The target is a Dabb family protein from Propionibacteriaceae, possibly a single domain of it: MIKHIVAWTFSDGIESEGATVTKSDAGRRVIELLSACADLPGVTAFKLTRPQEGLEASFDLLLESEFTDVDALRAYASHPLHQRAGAFIATVKTGRWAFDYEL
The binder is a nanobody of 125 residues, and the starting design reads: QVQLQESGGGLVQAGGSLRLSCAASGGTVSDYAMGWFRQAPGKEREFVAASTSFLGLKYYADSVRGRFTISRDNAKNTVYLEMNSLKPEDTAVYYCAANRDPLWLSRRERSYDFWGQGTQVTVSS

The predicted pose of the binder on its target:
Amino acid sequence: MIKHIVAWTFSDGIESEGATVTKSDAGRRVIELLSACADLPGVTAFKLTRPQEGLEASFDLLLESEFTDVDALRAYASHPLHQRAGAFIATVKTGRWAFDYEL
Amino acid sequence: QVQLQESGGGLVQAGGSLRLSCAASGGTVSDYAMGWFRQAPGKEREFVAASTSFLGLKYYADSVRGRFTISRDNAKNTVYLEMNSLKPEDTAVYYCAANRDPLWLSRRERSYDFWGQGTQVTVSS
């Protein structure tokens, strides 16, 4: 079983699709797109978290997810729904960090 | 501590429908990620469906996908499992379960902290 952890930072006030996207709007849109991926084959657990008031946060969004194996993680990463999320994330992110480990 | 009580089980013919209810007391369903599990005689308890409160994220076991629907009614403090196109293989005791982390969508039994007593569903051929 594989744990897949990803963190992002987002830009504030960027132009996307003819409109100005705030950091908050970017986060909301990314959550919607990634949430569509939560039920893909081999995803066994999924959690998206934004910064919480009064707690330290160096990132704008955190994904914690679990997969049956590495092949399931690869299939998730290449799935059309995930590619759609990745395309939007690429227009709004300023940073991405990932950490995978075996459970 | 939240307490869970399932109802709506019974005998139904193959191809029929049932709706199971899970009423919560001593806690609010919106504070939990909610799941349904089932156990057939002589088998291990298996995952059926799960839902988070936030974003309405849902999991389904492959064997029930497209036939079963998990839903919530926060006003009634109740979670439902709508079961359609029932098969003899769906015969089991159905359990409602709650995970105290309302954001954590999981298929794993050990992620769930609180359990109901179960309700019997029997699907005759």

Both chains are numbered sequentially as shown, so the nanobody positions do not follow an antibody numbering scheme. Every structure here is a model, and every gain, loss or tie is a computed estimate, not a measurement.

The site on the target centers on a strand running through Thr44, Ala45, Phe46 and Lys47. Ile31, Ser35 and Ala38 from helices lie to one side, with Asp39 and Val43 in loops, and Met1, Lys3, Glu64 and Glu66 complete the surface. It is a mixed patch: greasy in places, with charges of both signs.

The nanobody meets it with two loops. From CDR2, binder Leu55 rests on target Ile31, Leu57 on Ser35, and Tyr59 on the stretch around Ala38 to Ala45. From CDR3, binder Asp101 pairs with target Lys47, Trp104 covers Ala45, Lys47 and the two glutamates, and Leu105 and Arg107 bond backbone to backbone with Phe46 and Thr44. Arg107 also forms a salt bridge with target Asp39, as does the framework residue Arg65. Each candidate below is one swap on the working design, which changes only when a swap is predicted to improve it.

The first candidate is p.Leu105Ala, in CDR3. Leu105 hydrogen-bonds through its backbone to the backbone of target Phe46. Binding to the target under p.Leu105Ala is predicted to be impaired, and the working design stays as it is. The model finds no dependable placement for Ala105. The swap leaves the backbone chemistry available, so the likely cost is the lost bulk of the leucine side chain.

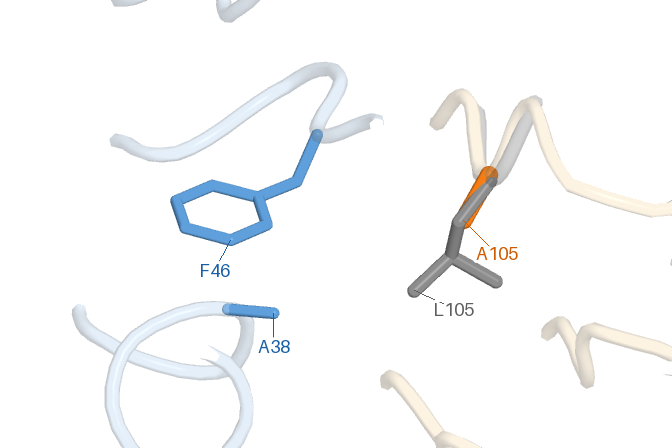
Close-up of p.Leu105Ala, old side chain gray and new one orange, with target Ala38 and Phe46 in blue. These views use one predicted model apiece and draw its polar contacts as dashes; some don't hold up in repeat predictions, and the text doesn't count them.

Next comes p.Ser106Tyr, one position along. Ser106 only grazes target Thr44 and Ala45. Here's the takeaway for p.Ser106Tyr: binding is expected to deteriorate, so Ser106 is kept. The tyrosine has no pose that can be trusted. Its large ring may simply be too big for a spot where a small serine sits close to the target.

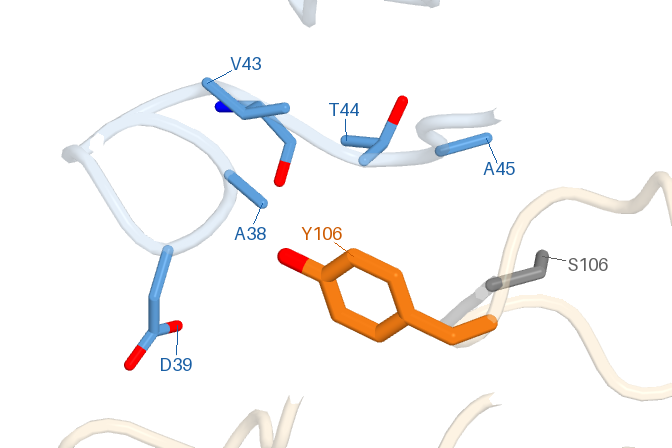
Close-up of p.Ser106Tyr, laid onto the earlier design's pose, with target Ala38, Asp39, Val43, Thr44 and Ala45.

The next candidate is p.Leu103Val, earlier in CDR3, where Leu103 lies against target Lys47. For the binder in complex with the target, the p.Leu103Val variant is predicted to be an affinity-reducing change, and it is not carried forward. The contacts of Val103 cannot be read with confidence. Valine is a little smaller than leucine and just as greasy, so it may give up some contact with the lysine without offering anything polar in return.

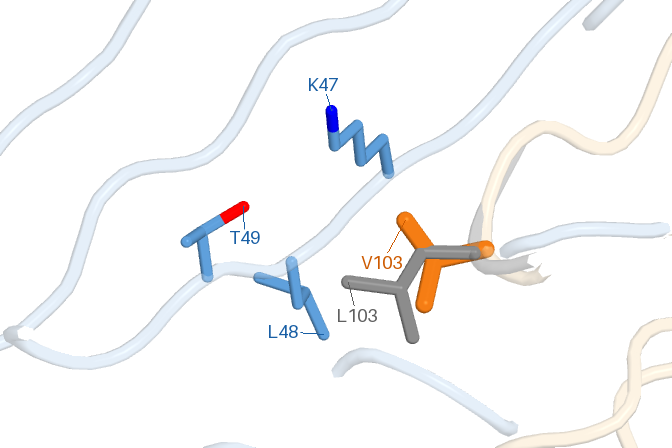
Close-up of p.Leu103Val, laid onto the earlier design's pose, with target Lys47, Leu48 and Thr49.

Now p.Trp104Phe. Trp104 is the broadest CDR3 contact, lying over target Ala45, Lys47, Glu64 and Glu66. Variant p.Trp104Phe, modelled against the target: a loss in affinity. Trp104 remains in the working design. No reliable pose emerges for Phe104. Phenylalanine is aromatic too, but smaller, and it probably cannot cover so wide a surface.

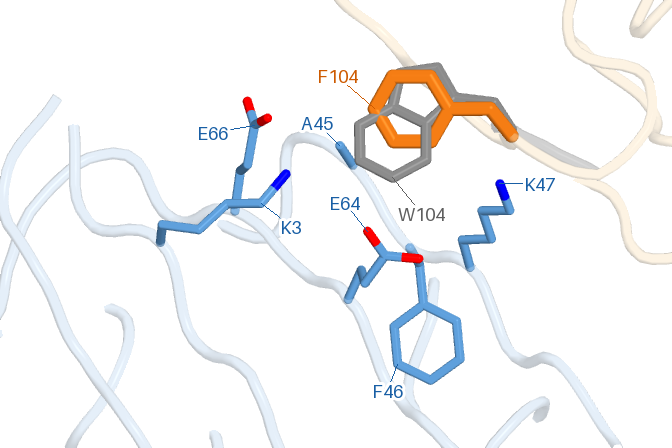
Close-up of p.Trp104Phe, with target Lys3, Ala45, Phe46, Lys47, Glu64 and Glu66.

Position 103 returns with p.Leu103Ser; the leucine still lies against target Lys47. Binding to the target under p.Leu103Ser is predicted to be improved, and Ser103 enters the working design. The serine keeps contact with Lys47. A small polar side chain may be more at ease beside a charged lysine than a greasy one is.

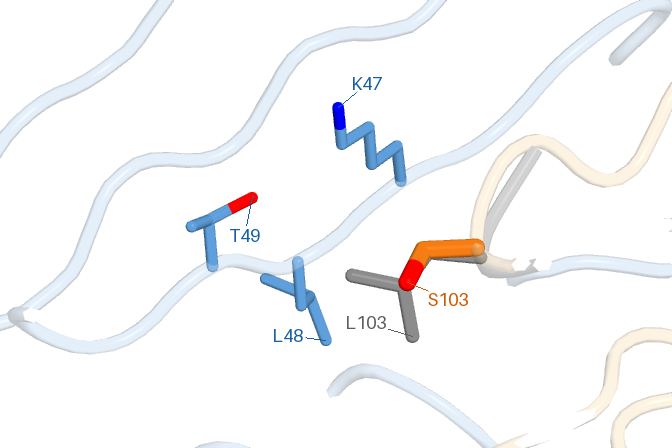
Close-up of p.Leu103Ser, with target Lys47, Leu48 and Thr49.

The next swap moves to CDR2: p.Leu55Ile. Leu55 packs against target Ile31, one greasy side chain on another. Here's the takeaway for p.Leu55Ile: binding is expected to deteriorate, and by a wide margin. Leu55 stays. The model gives no firm position for Ile55. Leucine and isoleucine match in size and greasiness and differ in where they branch, so shape is the likeliest culprit.

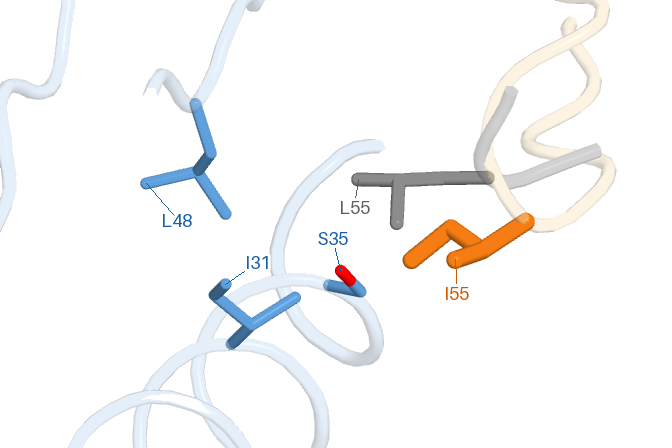
Close-up of p.Leu55Ile, with target Ile31, Ser35 and Leu48.

Back in CDR3, the candidate is p.Arg108Asn. Arg108 lies on target Met1 and forms a salt bridge with target Glu66. For the binder in complex with the target, the p.Arg108Asn variant is predicted to be an affinity-enhancing change, and Asn108 joins Ser103 in the working design. Asn108 hydrogen-bonds to Glu66 in place of the salt bridge. The contacts do not explain why this should be better, since a charged pair has been exchanged for a neutral link.

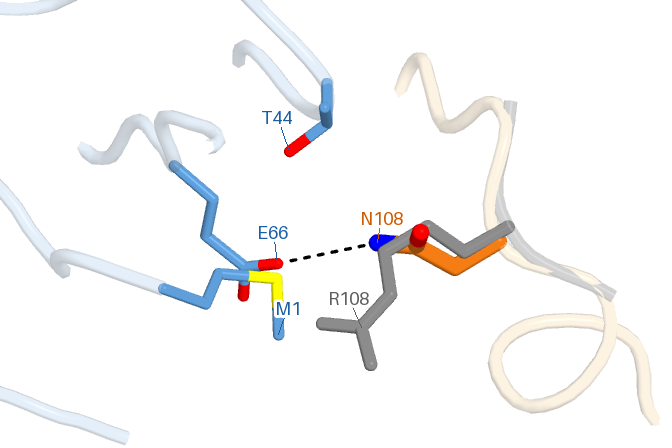
Close-up of p.Arg108Asn, with target Met1, Thr44 and Glu66.

The same position is then tried with p.Asn108Asp, starting from the asparagine that hydrogen-bonds to target Glu66. Variant p.Asn108Asp, modelled against the target: a large loss in affinity. Asn108 is retained. The aspartate no longer bonds to Glu66 and makes only slight contact with Met1. The two side chains are nearly the same size, so the new negative charge, facing a glutamate, is the probable problem.

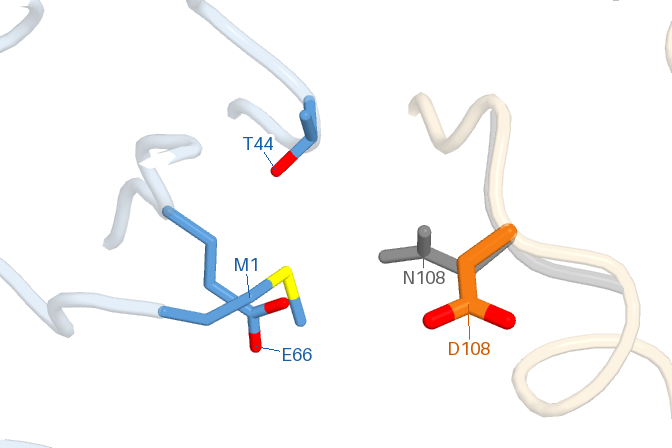
Close-up of p.Asn108Asp, with target Met1, Thr44 and Glu66.

Position 106 is revisited with p.Ser106Gly. The serine still has only a light touch on target Thr44 and Ala45. Binding to the target under p.Ser106Gly is predicted to be strongly impaired, so Ser106 stays put. Gly106 yields no trustworthy pose. Glycine makes a backbone more flexible, and that may loosen the loop between Leu105 and Arg107, both of which use their backbones to hold the target.

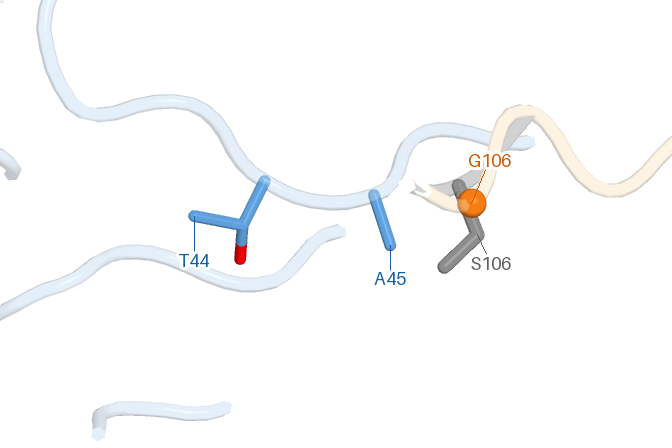
Close-up of p.Ser106Gly, laid onto the earlier design's pose, with target Thr44 and Ala45.

The next candidate is p.Asp101Asn, at the start of the CDR3 contact. Asp101 packs on target Lys47 and forms a salt bridge with it. Here's the takeaway for p.Asp101Asn: binding is expected to deteriorate badly, and Asp101 is kept. The model cannot place Asn101 with confidence. Asparagine has almost the same size but no charge, so it cannot form the salt bridge, and that loss is the natural suspect.

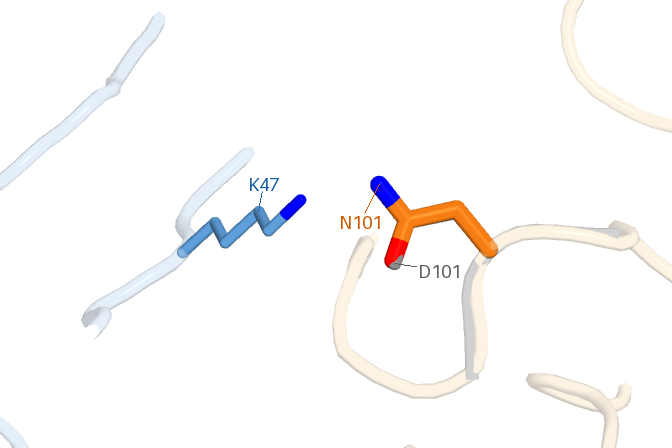
Close-up of p.Asp101Asn, laid onto the earlier design's pose, with target Lys47.

In CDR2, p.Leu55Arg takes up the leucine that packs on target Ile31. For the binder in complex with the target, the p.Leu55Arg variant is predicted to be an affinity-reducing change, and the leucine remains. Arg55 still reaches Ile31, but it sits near target Arg50, and neighboring Leu57 gives up a contact with target Phe46. Two positive charges close together repel, which plausibly accounts for at least part of the loss.

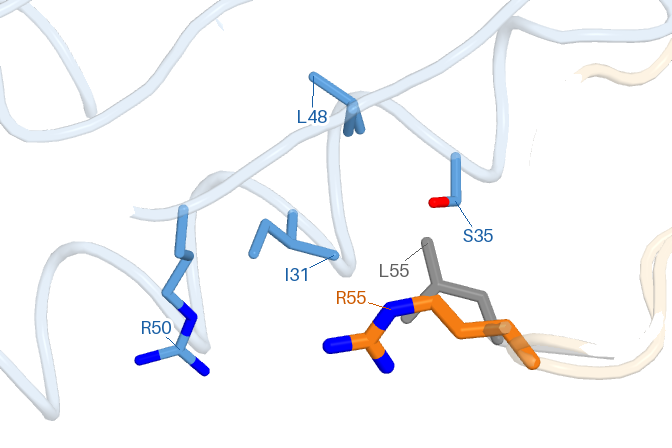
Close-up of p.Leu55Arg, with target Ile31, Ser35, Leu48 and Arg50.

Next is p.Trp104Tyr. In the current working design Trp104 touches target Phe46 as well as Ala45, Lys47, Glu64 and Glu66. Variant p.Trp104Tyr, modelled against the target: a large loss in affinity. The tryptophan is retained. Tyr104 has no pose worth interpreting. Like phenylalanine before it, tyrosine is aromatic but smaller than tryptophan, and reduced coverage again seems the likely cause.

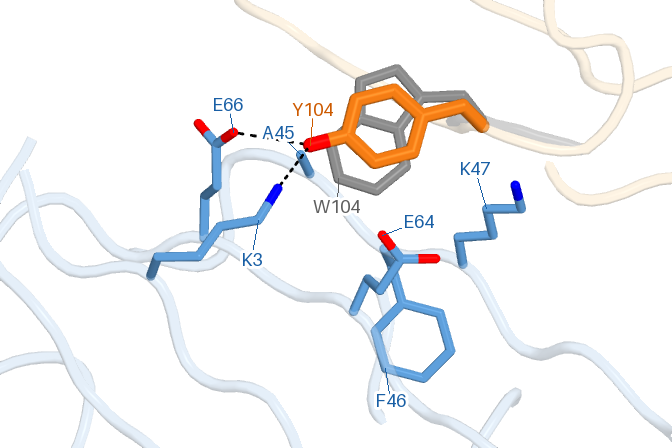
Close-up of p.Trp104Tyr, with target Lys3, Ala45, Phe46, Lys47, Glu64 and Glu66.

Then p.Asp101Ser, at the residue that pairs with target Lys47. Binding to the target under p.Asp101Ser is predicted to be strongly impaired, and Asp101 stays in place. The serine's position is left unresolved. Serine is neutral as well as shorter, so once more the lysine probably lacks its negative partner.

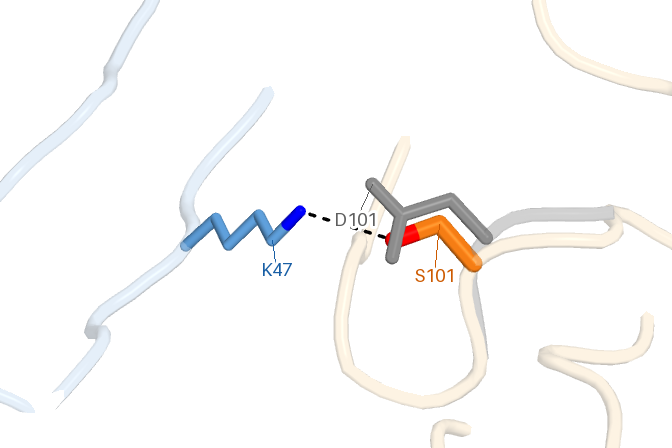
Close-up of p.Asp101Ser, with target Lys47.

The next candidate is p.Leu105Glu, at the position whose backbone bonds to that of target Phe46. Here's the takeaway for p.Leu105Glu: binding is expected to deteriorate sharply, so Leu105 holds its place. Glu105 comes without a dependable pose. A charged side chain is likely to be a poor neighbor for the greasy Phe46.

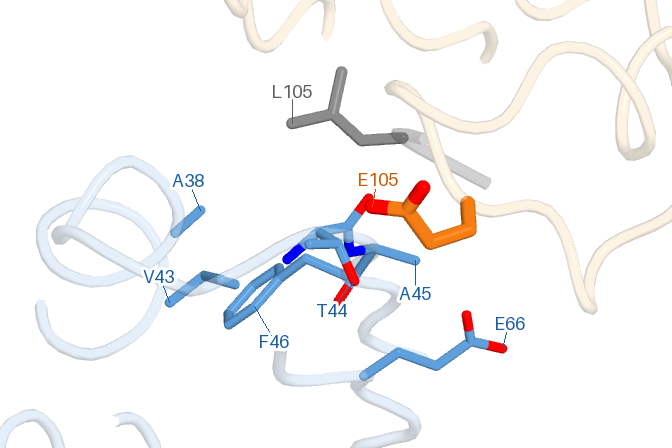
Close-up of p.Leu105Glu, laid onto the earlier design's pose, with target Ala38, Val43, Thr44, Ala45, Phe46 and Glu66.

The same leucine, with the same backbone bond to target Phe46, is swapped in p.Leu105His. For the binder in complex with the target, the p.Leu105His variant is predicted to be a strongly affinity-reducing change, and it is set aside. Again the modelled placement is too uncertain to read. Histidine has bulk but is polar, which suggests that size alone does not satisfy this position.

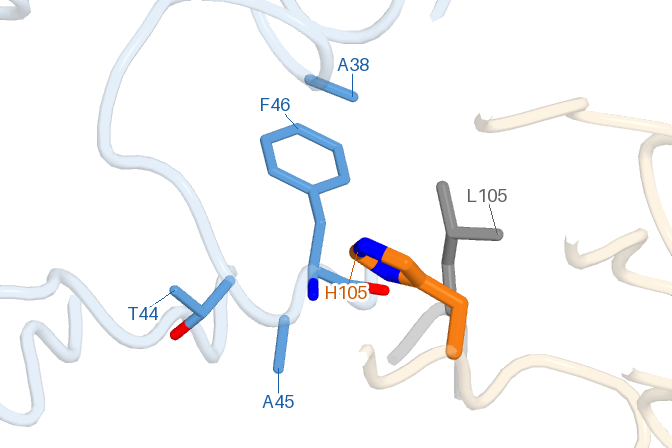
Close-up of p.Leu105His, laid onto the earlier design's pose, with target Ala38, Thr44, Ala45 and Phe46.

Attention turns to CDR2 and p.Tyr59Phe, a swap that removes one hydroxyl group. Tyr59 packs on target Ala38, Asp39 and Thr44, and its side chain hydrogen-bonds to the backbone of Ala38. Variant p.Tyr59Phe, modelled against the target: a large gain in affinity. Phe59 goes into the working design. The hydrogen bond to Ala38 is gone, but the ring now packs on Val43 and Ala45 as well as Ala38, Asp39 and Thr44. Elsewhere, binder Leu105 gains packing on target Phe46, while Asn108 loses its hydrogen bond to Glu66. A fully greasy ring probably suits this largely nonpolar contact better than one carrying a polar group.

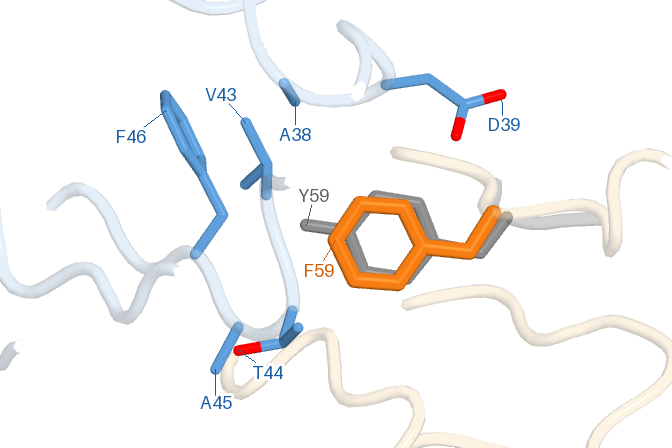
Close-up of p.Tyr59Phe, with target Ala38, Asp39, Val43, Thr44, Ala45 and Phe46.

Position 103 comes up again with p.Ser103Phe, replacing the serine that sits against target Lys47. Binding to the target under p.Ser103Phe is predicted to be strongly impaired, and Ser103 is kept. Phe103 still packs on Lys47, so the contact itself is not what is missing. The likelier trouble is a bulky, greasy ring where a small polar group does well.

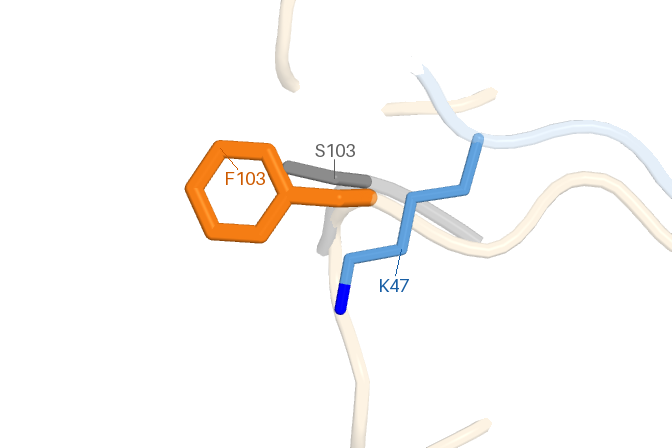
Close-up of p.Ser103Phe, with target Lys47.

The next candidate, p.Phe59Ile, replaces the ring that packs on target Ala38, Asp39, Val43, Thr44 and Ala45. Here's the takeaway for p.Phe59Ile: binding is expected to deteriorate markedly, and Phe59 remains. Ile59 keeps Ala38 and Asp39 but loses Val43, Thr44 and Ala45. Isoleucine is greasy but smaller and not aromatic, so it probably cannot span the same surface.

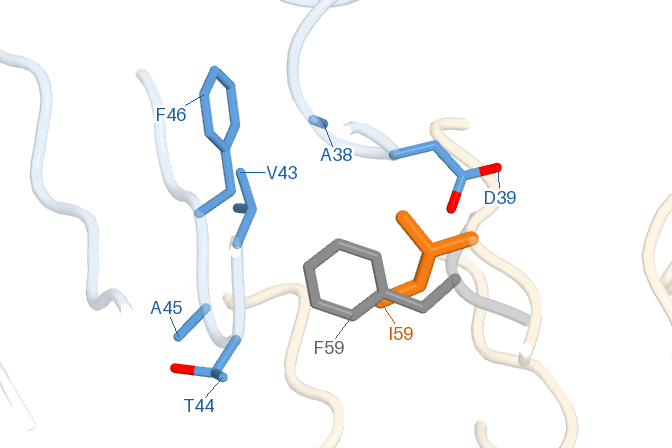
Close-up of p.Phe59Ile, with target Ala38, Asp39, Val43, Thr44, Ala45 and Phe46.

That closes the series. The best design carries p.Leu103Ser, p.Arg108Asn and p.Tyr59Phe, and it is predicted to bind far better than the starting design: QVQLQESGGGLVQAGGSLRLSCAASGGTVSDYAMGWFRQAPGKEREFVAASTSFLGLKFYADSVRGRFTISRDNAKNTVYLEMNSLKPEDTAVYYCAANRDPSWLSRNERSYDFWGQGTQVTVSS

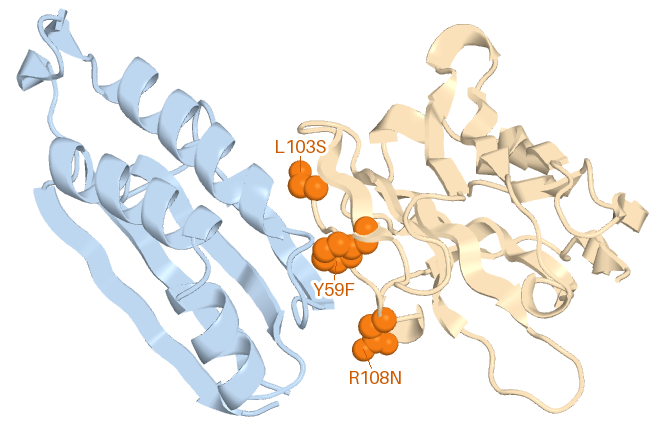
The whole final complex, target pale blue and binder pale orange, with the side chains that differ from the start as orange spheres.

What does this target want from a binder? The predictions favor a broad aromatic at position 104, where tryptophan covers Ala45, Phe46, Lys47 and both glutamates, and where phenylalanine and tyrosine both fall short. At position 59 they favor an aromatic ring without a hydroxyl: phenylalanine is preferred to tyrosine, and isoleucine loses much of the contact.

Target Lys47 calls for a negative charge at position 101, since neither asparagine nor serine stands in for aspartate. Beside the same lysine, position 103 favors small and polar serine over leucine, valine or phenylalanine. Position 105 favors leucine. Its backbone makes the hydrogen bond, yet alanine, glutamate and histidine are all predicted to be worse, so the side chain matters too. Position 106 favors serine, with both a large tyrosine and a bare glycine disfavored.

Position 55 favors leucine against Ile31; isoleucine and arginine both lose, and a positive charge there also comes near target Arg50. Position 108 favors neutral asparagine over arginine or aspartate. The reason is less certain, because the best design no longer shows the asparagine's bond to Glu66. What looks clearest there is to avoid a negative charge facing that glutamate.

Arg65 and Arg107, which both pair with target Asp39, and Leu57, which packs on Ser35 and Phe46, were never varied. Their contacts are a reason to keep them, but their importance remains untested even in the computations.